The target is an acyl-CoA thioesterase, with this sequence: MNLWFRMIRVIIRALLGRKLDPLGLSVVHFRVWPHDLDVNMHMNNGRYLTLMDLGRLDLMIRTGMGRLLLRERWMPIAASAMIRFRKPLLPFQRFRLETRVLCWDEKWFFLEQKLVQGDRTVSVALLKGCMRVSGGHVPPSDIFEKVTGRAHPAPEMPETVQRWVEAEDAVKEQV

The starting binder is a nanobody, numbered sequentially along its chain: EVQLVESGGGLVQAGGSLRLSCVASGIITNKNVLAWYRQPPGNERDWVATIFKDKTWYADSVKGRFTVSRDNAKNTLYLQMNSLEPEDTATYYCWDFQRDIWGQGTLVTVSS

In silico complex, binder last:
């Protein structure tokens, strides 16, 4: 129930909000509520990922990618995520969720999502995703071109993403 | 540790011009994605302009009035603001996308 309320609020704020550069920084503000907590009175680890979905939703709406998704009936897929927890979020604490696209290749978007309190980053995630369509996927370069009206170069893949992809490939071979 | 320092803000009458500078303590190349944001009083930060590989993008509200540029030799990002309006009143921040760092901001006030 609470997550539905948060989702609707994020959608409305994003639709009424100012447009964001496709490489821009999405910021969504939250507060820890009692139903977010686990038995140790910290925010549940699964709840971090659920809130991160809302950050990506804000980014997609404000960049104009969300309109393309609805019009074209594309399905956004989160294929893999890595999250590092540094500091627990406690009851009633305010925090912000920062979301941005770091880079892309011929199939995959790579995103970074941070949970931040004041000037301190308390969690960082990397996420690998794509836009699926019947019979395949939509190349990120095509999506960025449609959104911006012209070809958009991809930023260089950071070392952290390169190393994460290598580790992910090793895990994929085991499964 | 790389830092960004904005300067050039101040009070200007509507229709006037200002040029903002953002000096980085680290190296800037064409591979860097650099941007200007602004925060009007009592509001969230809004995207203004981005520069990457000699391509530029602008928010609709500033297109045609503002020009972003950079001088890699001086590690400096610029924002030329022309035909300023009271709605442009804000604290202006530069953002280094790769490093995910922000400057402390420079205040621009546009009077009627």
């Amino acid at each position: 129930m609470n997550l539905w309320f948060r989702m609707i609020r994020v959608i409305i704020r994003a639709l009424l909000g100012r447009k964001l550069d496709p490489l821009g920084l999405s910021v969504v503000h939250f507060r820890v509520w009692p139903h977010d907590l686990d038995v140790n009175m910290h925010m549940n680890n699964g709840r971090y990922l659920t809130l991160m979905d809302l950050g990506r939703l804000d980014l997609m709406i404000r960049t104009g990618m969300g309109r393309l998704l609805l019009r074209e009936r594309w399905m956004p897929i989160a294929a893999s995520a890595m999250i590092r927890f540094r500091k627990p979020l406690l009851p009633f604490q305010r925090f912000r969720l920062e979301t941005r696209v770091l880079c892309w290749d011929e199939k995959w978007f790579f995103l970074e999502q941070k949970l931040v309190q004041g000037d301190r980053t308390v969690s960082v995630a990397l996420l690998k995703g794509c836009m699926r369509v019947s019979g395949g996927h939509v190349p990120p370069s095509d999506i960025f071109e449609k959104v911006t009206g012209r070809a958009h170069p991809a930023p260089e893949m950071p070392e952290t993403v390169q190393r994460w992809v290598e580790a992910e490939d090793a895990v994929k071979e085991q499964v | 540790e790389v830092q960004l320092v904005e300067s050039g803000g101040g009070l200007v009458q509507a229709g006037g011009s200002l040029r903002l500078s953002c000096v980085a303590s680290g190296i800037i190349t064409n591979k860097n994605v650099l941007a200007w944001y602004r925060q009007p009083p009592g509001n969230e930060r809004d995207w203004v302009a981005t520069i990457f590989k000699d391509k530029t993008w602008y928010a609709d509200s500033v297109k045609g009035r503002f020009t972003v540029s950079r001088d890699n030799a001086k590690n400096t990002l610029y924002l030329q603001m022309n035909s300023l309006e009271p709605e442009d009143t804000a604290t202006y921040y530069c953002w280094d996308f790769q490093r995910d760092i922000w400057g402390q901001g420079t205040l621009v006030t546009v009077s009627s």

Nothing here was measured in the laboratory: all structures and effects on binding are computational predictions.

What does K31R+F97W, in CDR1 and CDR3, do to the starting design? The mutant is a much poorer predicted binder and is dropped. Originally, Lys31 forms a salt bridge with target Glu156, while Phe97 nestles among target Leu23, Val101, Leu102 and Pro155, its backbone hydrogen-bonded to target Arg100. The mutant cannot be placed reliably on the target. Arginine keeps the charge and tryptophan may crowd the hydrophobic site, but neither replacement is tested alone.

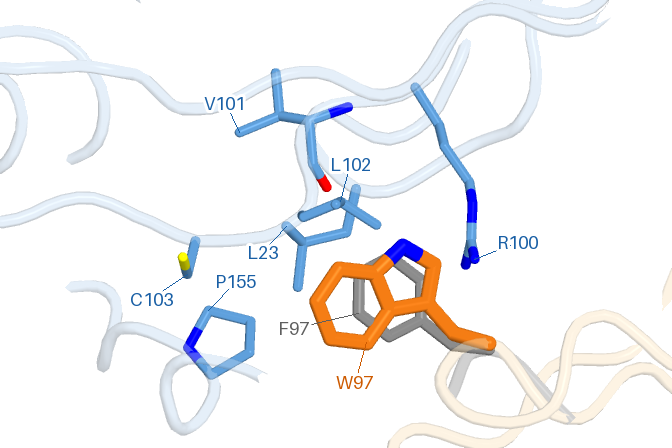
F97W is overlaid on the earlier design's pose near target Leu23, Val101, Leu102 and Pro155, with the old side chain gray, the new one orange and target residues blue. Each close-up shows one of several predicted models, with close polar atoms joined by dashes; a bond that most other predictions lack is treated as absent in the text.

How does T50R, in CDR2, fare? It outperforms the starting design in silico and becomes the running best. Thr50 offers only a hydrogen bond to Asp21, in a target loop. Arg50 makes a salt bridge with that aspartate, lies against it and Leu23, and hydrogen-bonds to His152 in a second target loop. Binder Phe52 also gains contact with His152, though Trp57 loses target Pro153. A long, positive side chain probably helps by tying the two loops together.

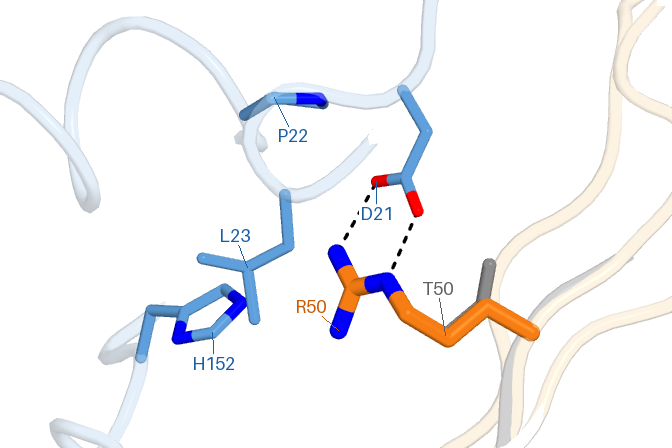
T50R is shown with target Asp21, Leu23 and His152.

What follows from K55G+W57Y, both in CDR2? This mutant is a better predicted binder and takes over as the running best. Lys55 hydrogen-bonds to the backbone of target Ala151, whereas Gly55 merely grazes Arg150. Tyr57 keeps the tryptophan's contacts with target Thr148 and His152 and adds Arg150, while framework Glu44 settles against target His29. Removing a positive charge near an arginine may help, as may the smaller ring, but their shares are unclear.

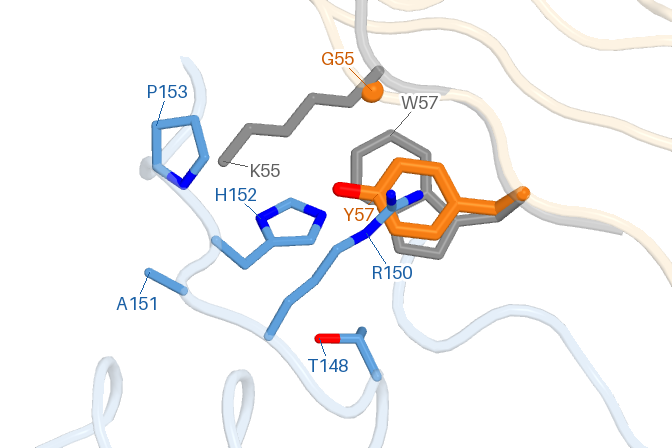
W57Y and K55G are shown with target Thr148, Arg150, Ala151 and His152.

What about V33L+D100Q, in CDR1 and CDR3? The mutant is expected to be a far weaker binder than the running best. Val33 rests on target Leu23, but the larger Leu33 only brushes Leu23, His152 and Pro155. Binder Asp100 lies against target Arg100 and forms a salt bridge with Lys114, both on strands. Gln100 hydrogen-bonds to the arginine but loses the bridge. Framework Tyr37 and Glu44 also lose their hydrogen bonds to the target, suggesting a wider loosening.

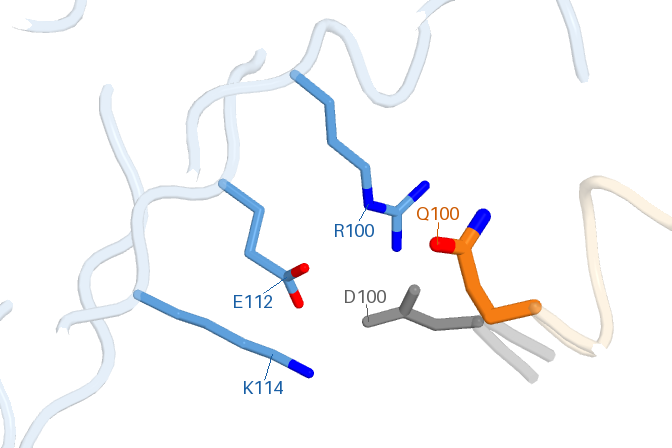
D100Q is shown with target Arg100, Glu112 and Lys114.

What happens when R50T+G55K restores two starting residues? It underperforms the running best in silico. Thr50 scarcely reaches target Asp21, giving up the arginine's salt bridge and its bond to His152. Lys55 leans on target Pro153, while binder Phe52 loses His152 and Tyr57 loses Thr148. The grip of CDR2 seems to slacken, though this pair does not separate the two replacements.

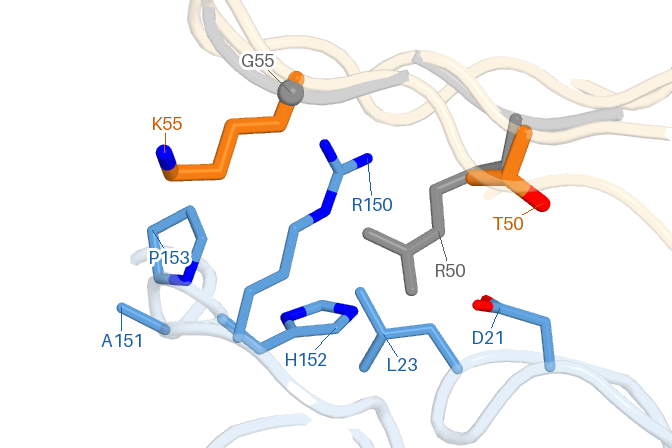
R50T and G55K are shown with target Asp21, Leu23, Arg150, His152 and Pro153.

How does R50T+D100N compare with the running best? It is a much poorer predicted binder. No dependable pose emerges, so the new contacts are unknown. Both replacements are neutral, removing the charges that pair binder Arg50 with target Asp21 and binder Asp100 with target Lys114. Asparagine is nearly the shape of aspartate, but cannot form a salt bridge.

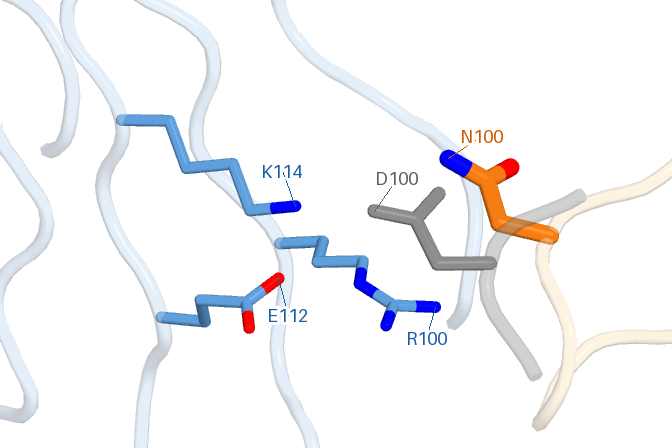
D100N is shown with target Arg100, Glu112 and Lys114.

What does D100Q do on its own? The mutant underperforms the running best by a wide margin in silico. Its position on the target is uncertain, and the replacement evidently does not need V33L to cause a large setback. Although Asp100 sits near the like-charged target Glu98 and Glu112, its attraction to target Lys114 and Arg100 probably outweighs that repulsion. A neutral amide would forfeit this advantage.

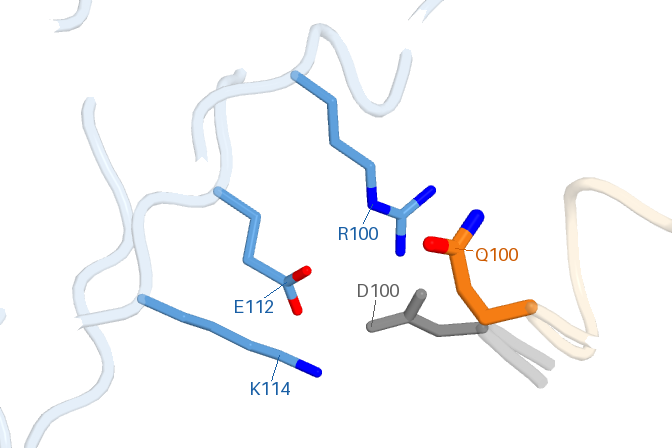
D100Q is shown beside target Arg100, Glu112 and Lys114.

Where does R50D+Y57F, within CDR2, lead? The result is expected to be a far weaker binder. The model finds no convincing arrangement for the complex. In the earlier pose, Asp50 would face target Asp21, turning attraction into repulsion. Phe57 keeps the ring that lies on target Thr148, Arg150 and His152 and sheds only a hydroxyl, so the charge reversal is the likelier cause.

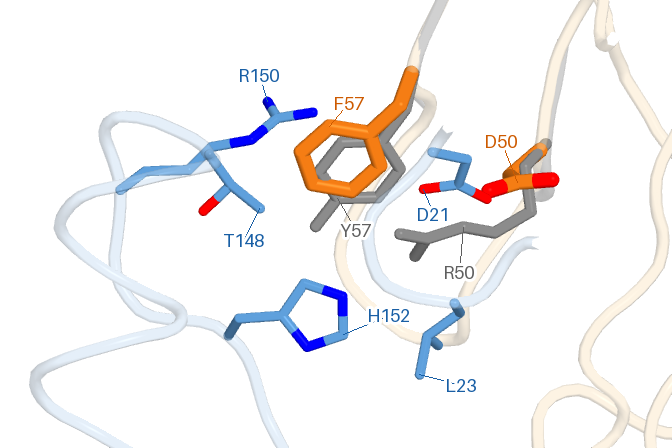
R50D and Y57F are overlaid on the earlier design's pose, with target Asp21, Leu23, Thr148, Arg150 and His152.

What is the effect of G55Q+D100W, in CDR2 and CDR3? This mutant is a much poorer predicted binder than the running best. Gln55 reaches further than glycine, lying on target Arg150 and hydrogen-bonding to the Ala151 backbone, and Tyr57 gains a hydrogen bond to Arg150. Trp100 spreads over target Leu25, Glu98, Arg100 and Lys114, but makes no salt bridge. Extra contact apparently cannot make up for the missing charge, although Gln55 may also play a part.

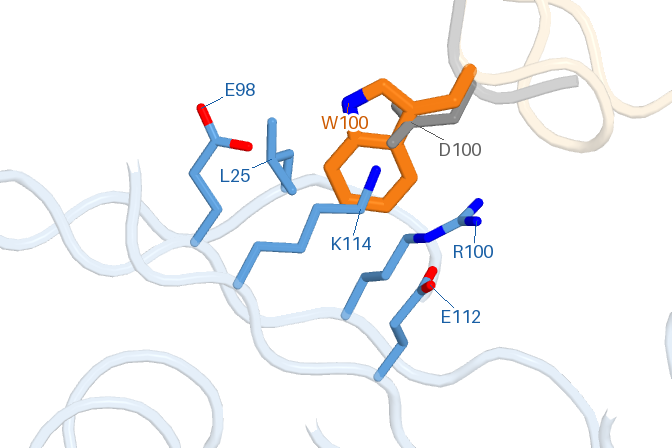
D100W is shown with target Leu25, Glu98, Arg100 and Lys114.

What comes of changing two CDR2 rings with F52W+Y57F? The mutant performs about as well in silico as the running best, which stays in place. Trp52 covers the same target stretch as Phe52, from His152 to Pro155, and Phe57 keeps the tyrosine's contacts with Thr148, Arg150 and His152. Only binder Lys53 loses touch with target Pro153. Both sites seem to need an aromatic face more than a particular ring, which also points to Asp50 as the trouble in R50D+Y57F.

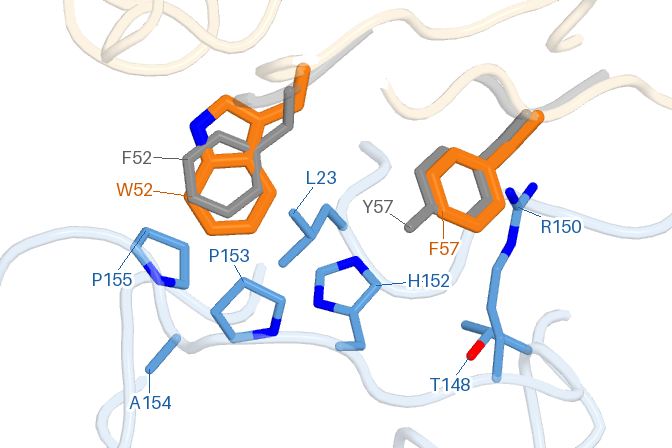
F52W and Y57F are shown with target Thr148, Arg150, His152, Pro153, Ala154 and Pro155.

How does the single replacement R50S turn out? It is expected to be a far weaker binder than the running best. No trustworthy pose is available to inspect. Serine is short and uncharged, so it presumably cannot span target Asp21, Leu23 and His152 as arginine does.

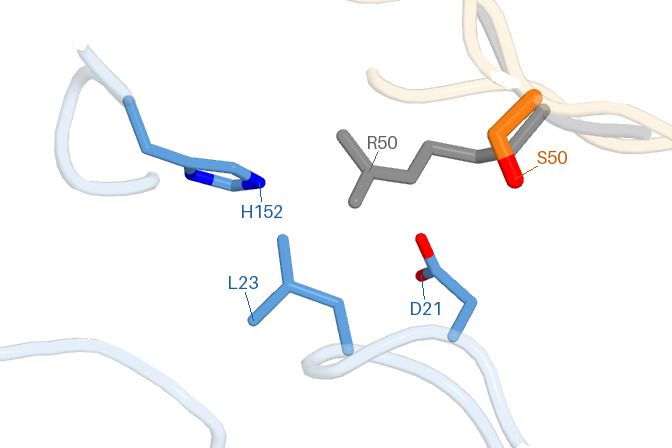
R50S is shown with target Asp21, Leu23 and His152.

And R50L+Y57S, at two CDR2 positions? This mutant heavily underperforms the running best in silico. Leu50 still lies against target Asp21 and Leu23, but has neither the salt bridge nor the bond to His152. Ser57 hydrogen-bonds to Asp21, abandoning the ring's contacts with target Thr148, Arg150 and His152. Binder Phe52 and Lys53 also lose contacts along target Pro153 to Pro155, suggesting that the pair lets CDR2 slip from this loop.

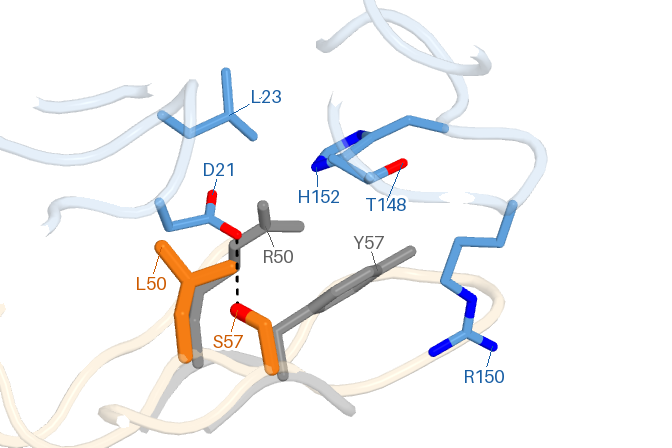
R50L and Y57S are shown with target Asp21, Leu23, Thr148, Arg150 and His152.

What does R50T do alone, with Gly55 and Tyr57 in place? The mutant is a poorer predicted binder than the running best. Thr50 touches and hydrogen-bonds to target Asp21, but loses the salt bridge and no longer reaches Leu23 or His152. This isolates the arginine's benefit in a second background. The retained hydrogen bond may explain why threonine costs less than serine, though without a reliable serine pose that is a guess.

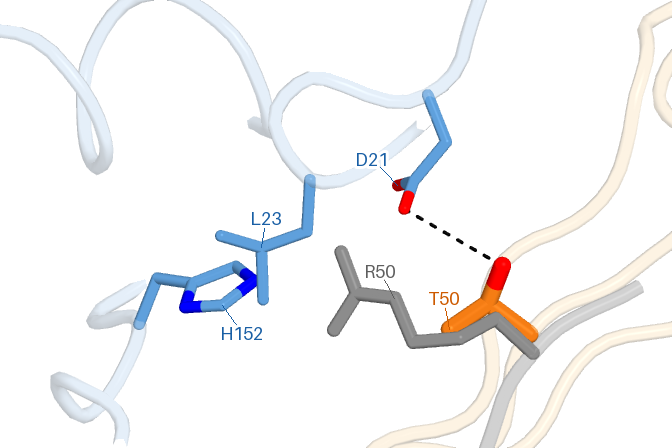
R50T is shown with target Asp21, Leu23 and His152.

How does CDR2 respond to R50G+F52L? A far weaker binder is expected. The mutant has no well-defined placement on the target. Glycine removes the whole side chain linking target Asp21 and His152, and leucine replaces the flat ring that covers target His152 to Pro155. Losing Arg50 could be enough, so the cost of Leu52 remains unknown.

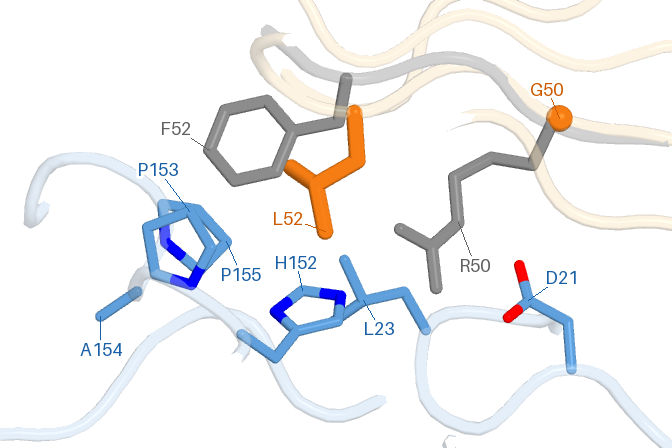
F52L and R50G are overlaid on the earlier design's pose, with target Asp21, Leu23 and His152 to Pro155.

What results from V33D+D100S, in CDR1 and CDR3? It is a much poorer predicted binder than the running best. The modelled complex is too uncertain to reveal new contacts. Asp33 would put a charge against the hydrophobic target Leu23, where valine sits, and Ser100 cannot keep the salt bridge with target Lys114. Either could be responsible.

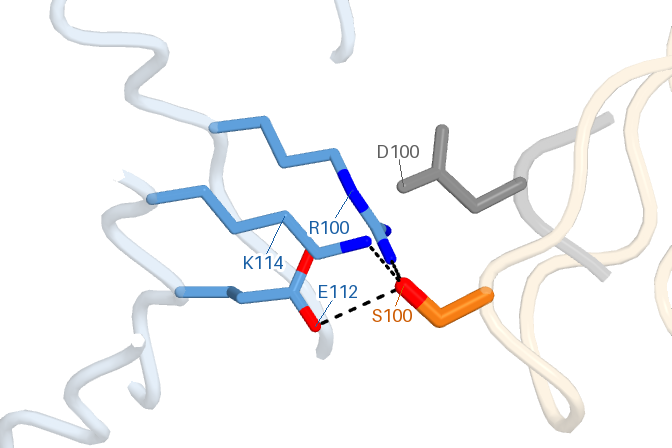
D100S is shown with target Arg100, Glu112 and Lys114.

What does G55D+Q98N, in CDR2 and CDR3, bring? It outperforms the running best in silico and replaces it. Where Gly55 hardly meets target Arg150, Asp55 lies against it and forms a salt bridge. Binder Gln98 only skims target Pro155, and Asn98 has no lasting contact. Framework Glu44 no longer packs against target His29. The new charge pair is the likeliest source of the gain, though neither replacement is tested separately.

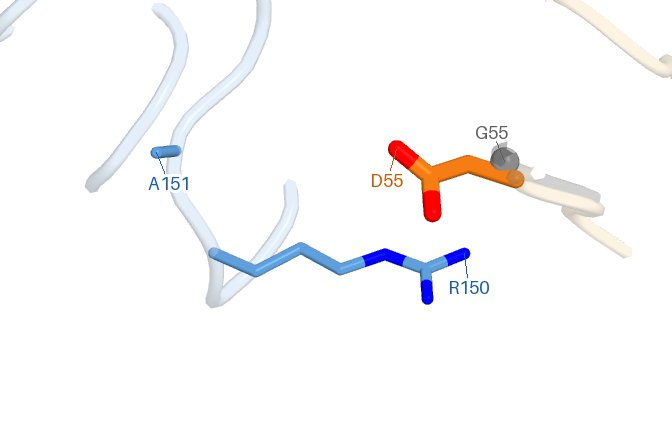
G55D is shown with target Arg150 and Ala151.

What does F52Y do to this CDR2? The mutant is expected to bind about as strongly as the running best, so Phe52 is kept. Tyr52 covers the same target residues, His152 to Pro155, and adds a hydrogen bond to the Ala154 backbone. That bond may simply repay the water the hydroxyl gives up, leaving the ring to do the work.

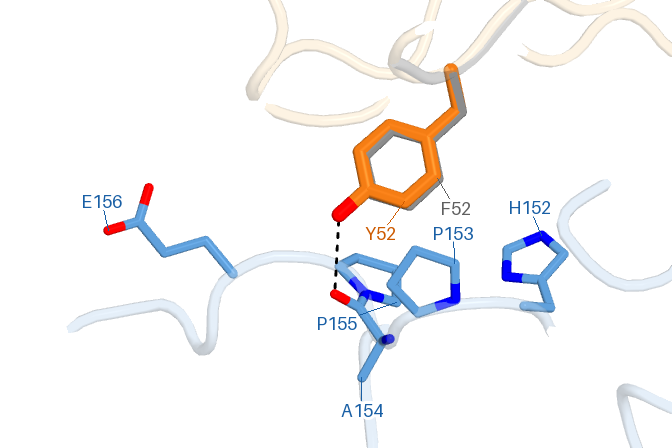
F52Y is shown with target His152, Pro153, Ala154 and Pro155.

How does R50G+D100N, in CDR2 and CDR3, fare? The mutant is a far poorer predicted binder and is discarded. The nanobody adopts a different pose, with Gly50 just grazing target Phe92 and Asn100 making no consistent contact. The salt bridges to target Asp21 and Lys114 are both gone, and the original pose probably depends on them.

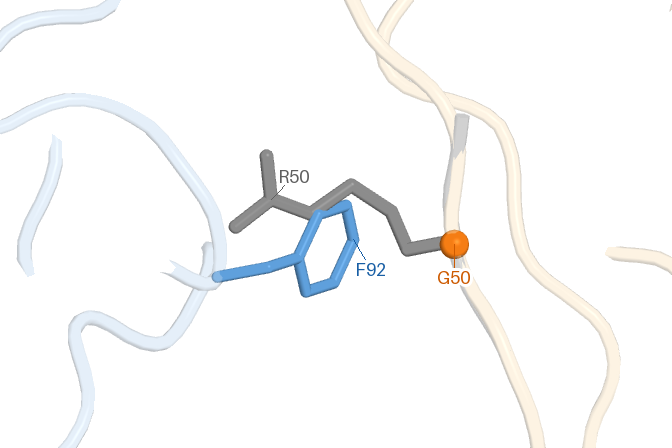
For R50G, the old binder is overlaid on the new pose, with target Phe92 drawn.

The overall best carries T50R+K55D+W57Y+Q98N relative to the start, and is a far better predicted binder with a confidently modelled interface. Its sequence is: EVQLVESGGGLVQAGGSLRLSCVASGIITNKNVLAWYRQPPGNERDWVARIFKDDTYYADSVKGRFTVSRDNAKNTLYLQMNSLEPEDTATYYCWDFNRDIWGQGTLVTVSS

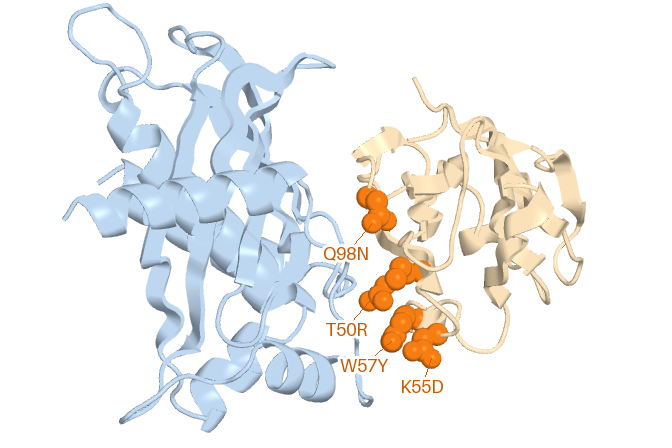
The whole final complex is shown with the target pale blue, the binder pale orange and the side chains that differ from the start as orange spheres.

The predictions favor well-placed charges: arginine at binder position 50 to link target Asp21 and His152, aspartate at 100 for target Lys114 and, less certainly, aspartate at 55 for target Arg150. They also favor aromatic rings at 52 and 57 against the target stretch from Thr148 to Pro155, with some latitude in the choice of ring.

Binder Val33, Trp95 and Phe97 supply hydrophobic contact around target Leu23, Leu25, Val101 and Leu102. Framework Tyr37, Asp46, Trp47 and Asp60 hold the target loop from Arg18 to Leu25, and Glu44 bonds to target His29. These residues are untested or changed only in pairs, so keeping them is the cautious choice. Above all, the predictions argue against shortening, neutralizing or reversing the charge of Arg50, and against trading Asp100 for a neutral residue, even one that touches more of the target.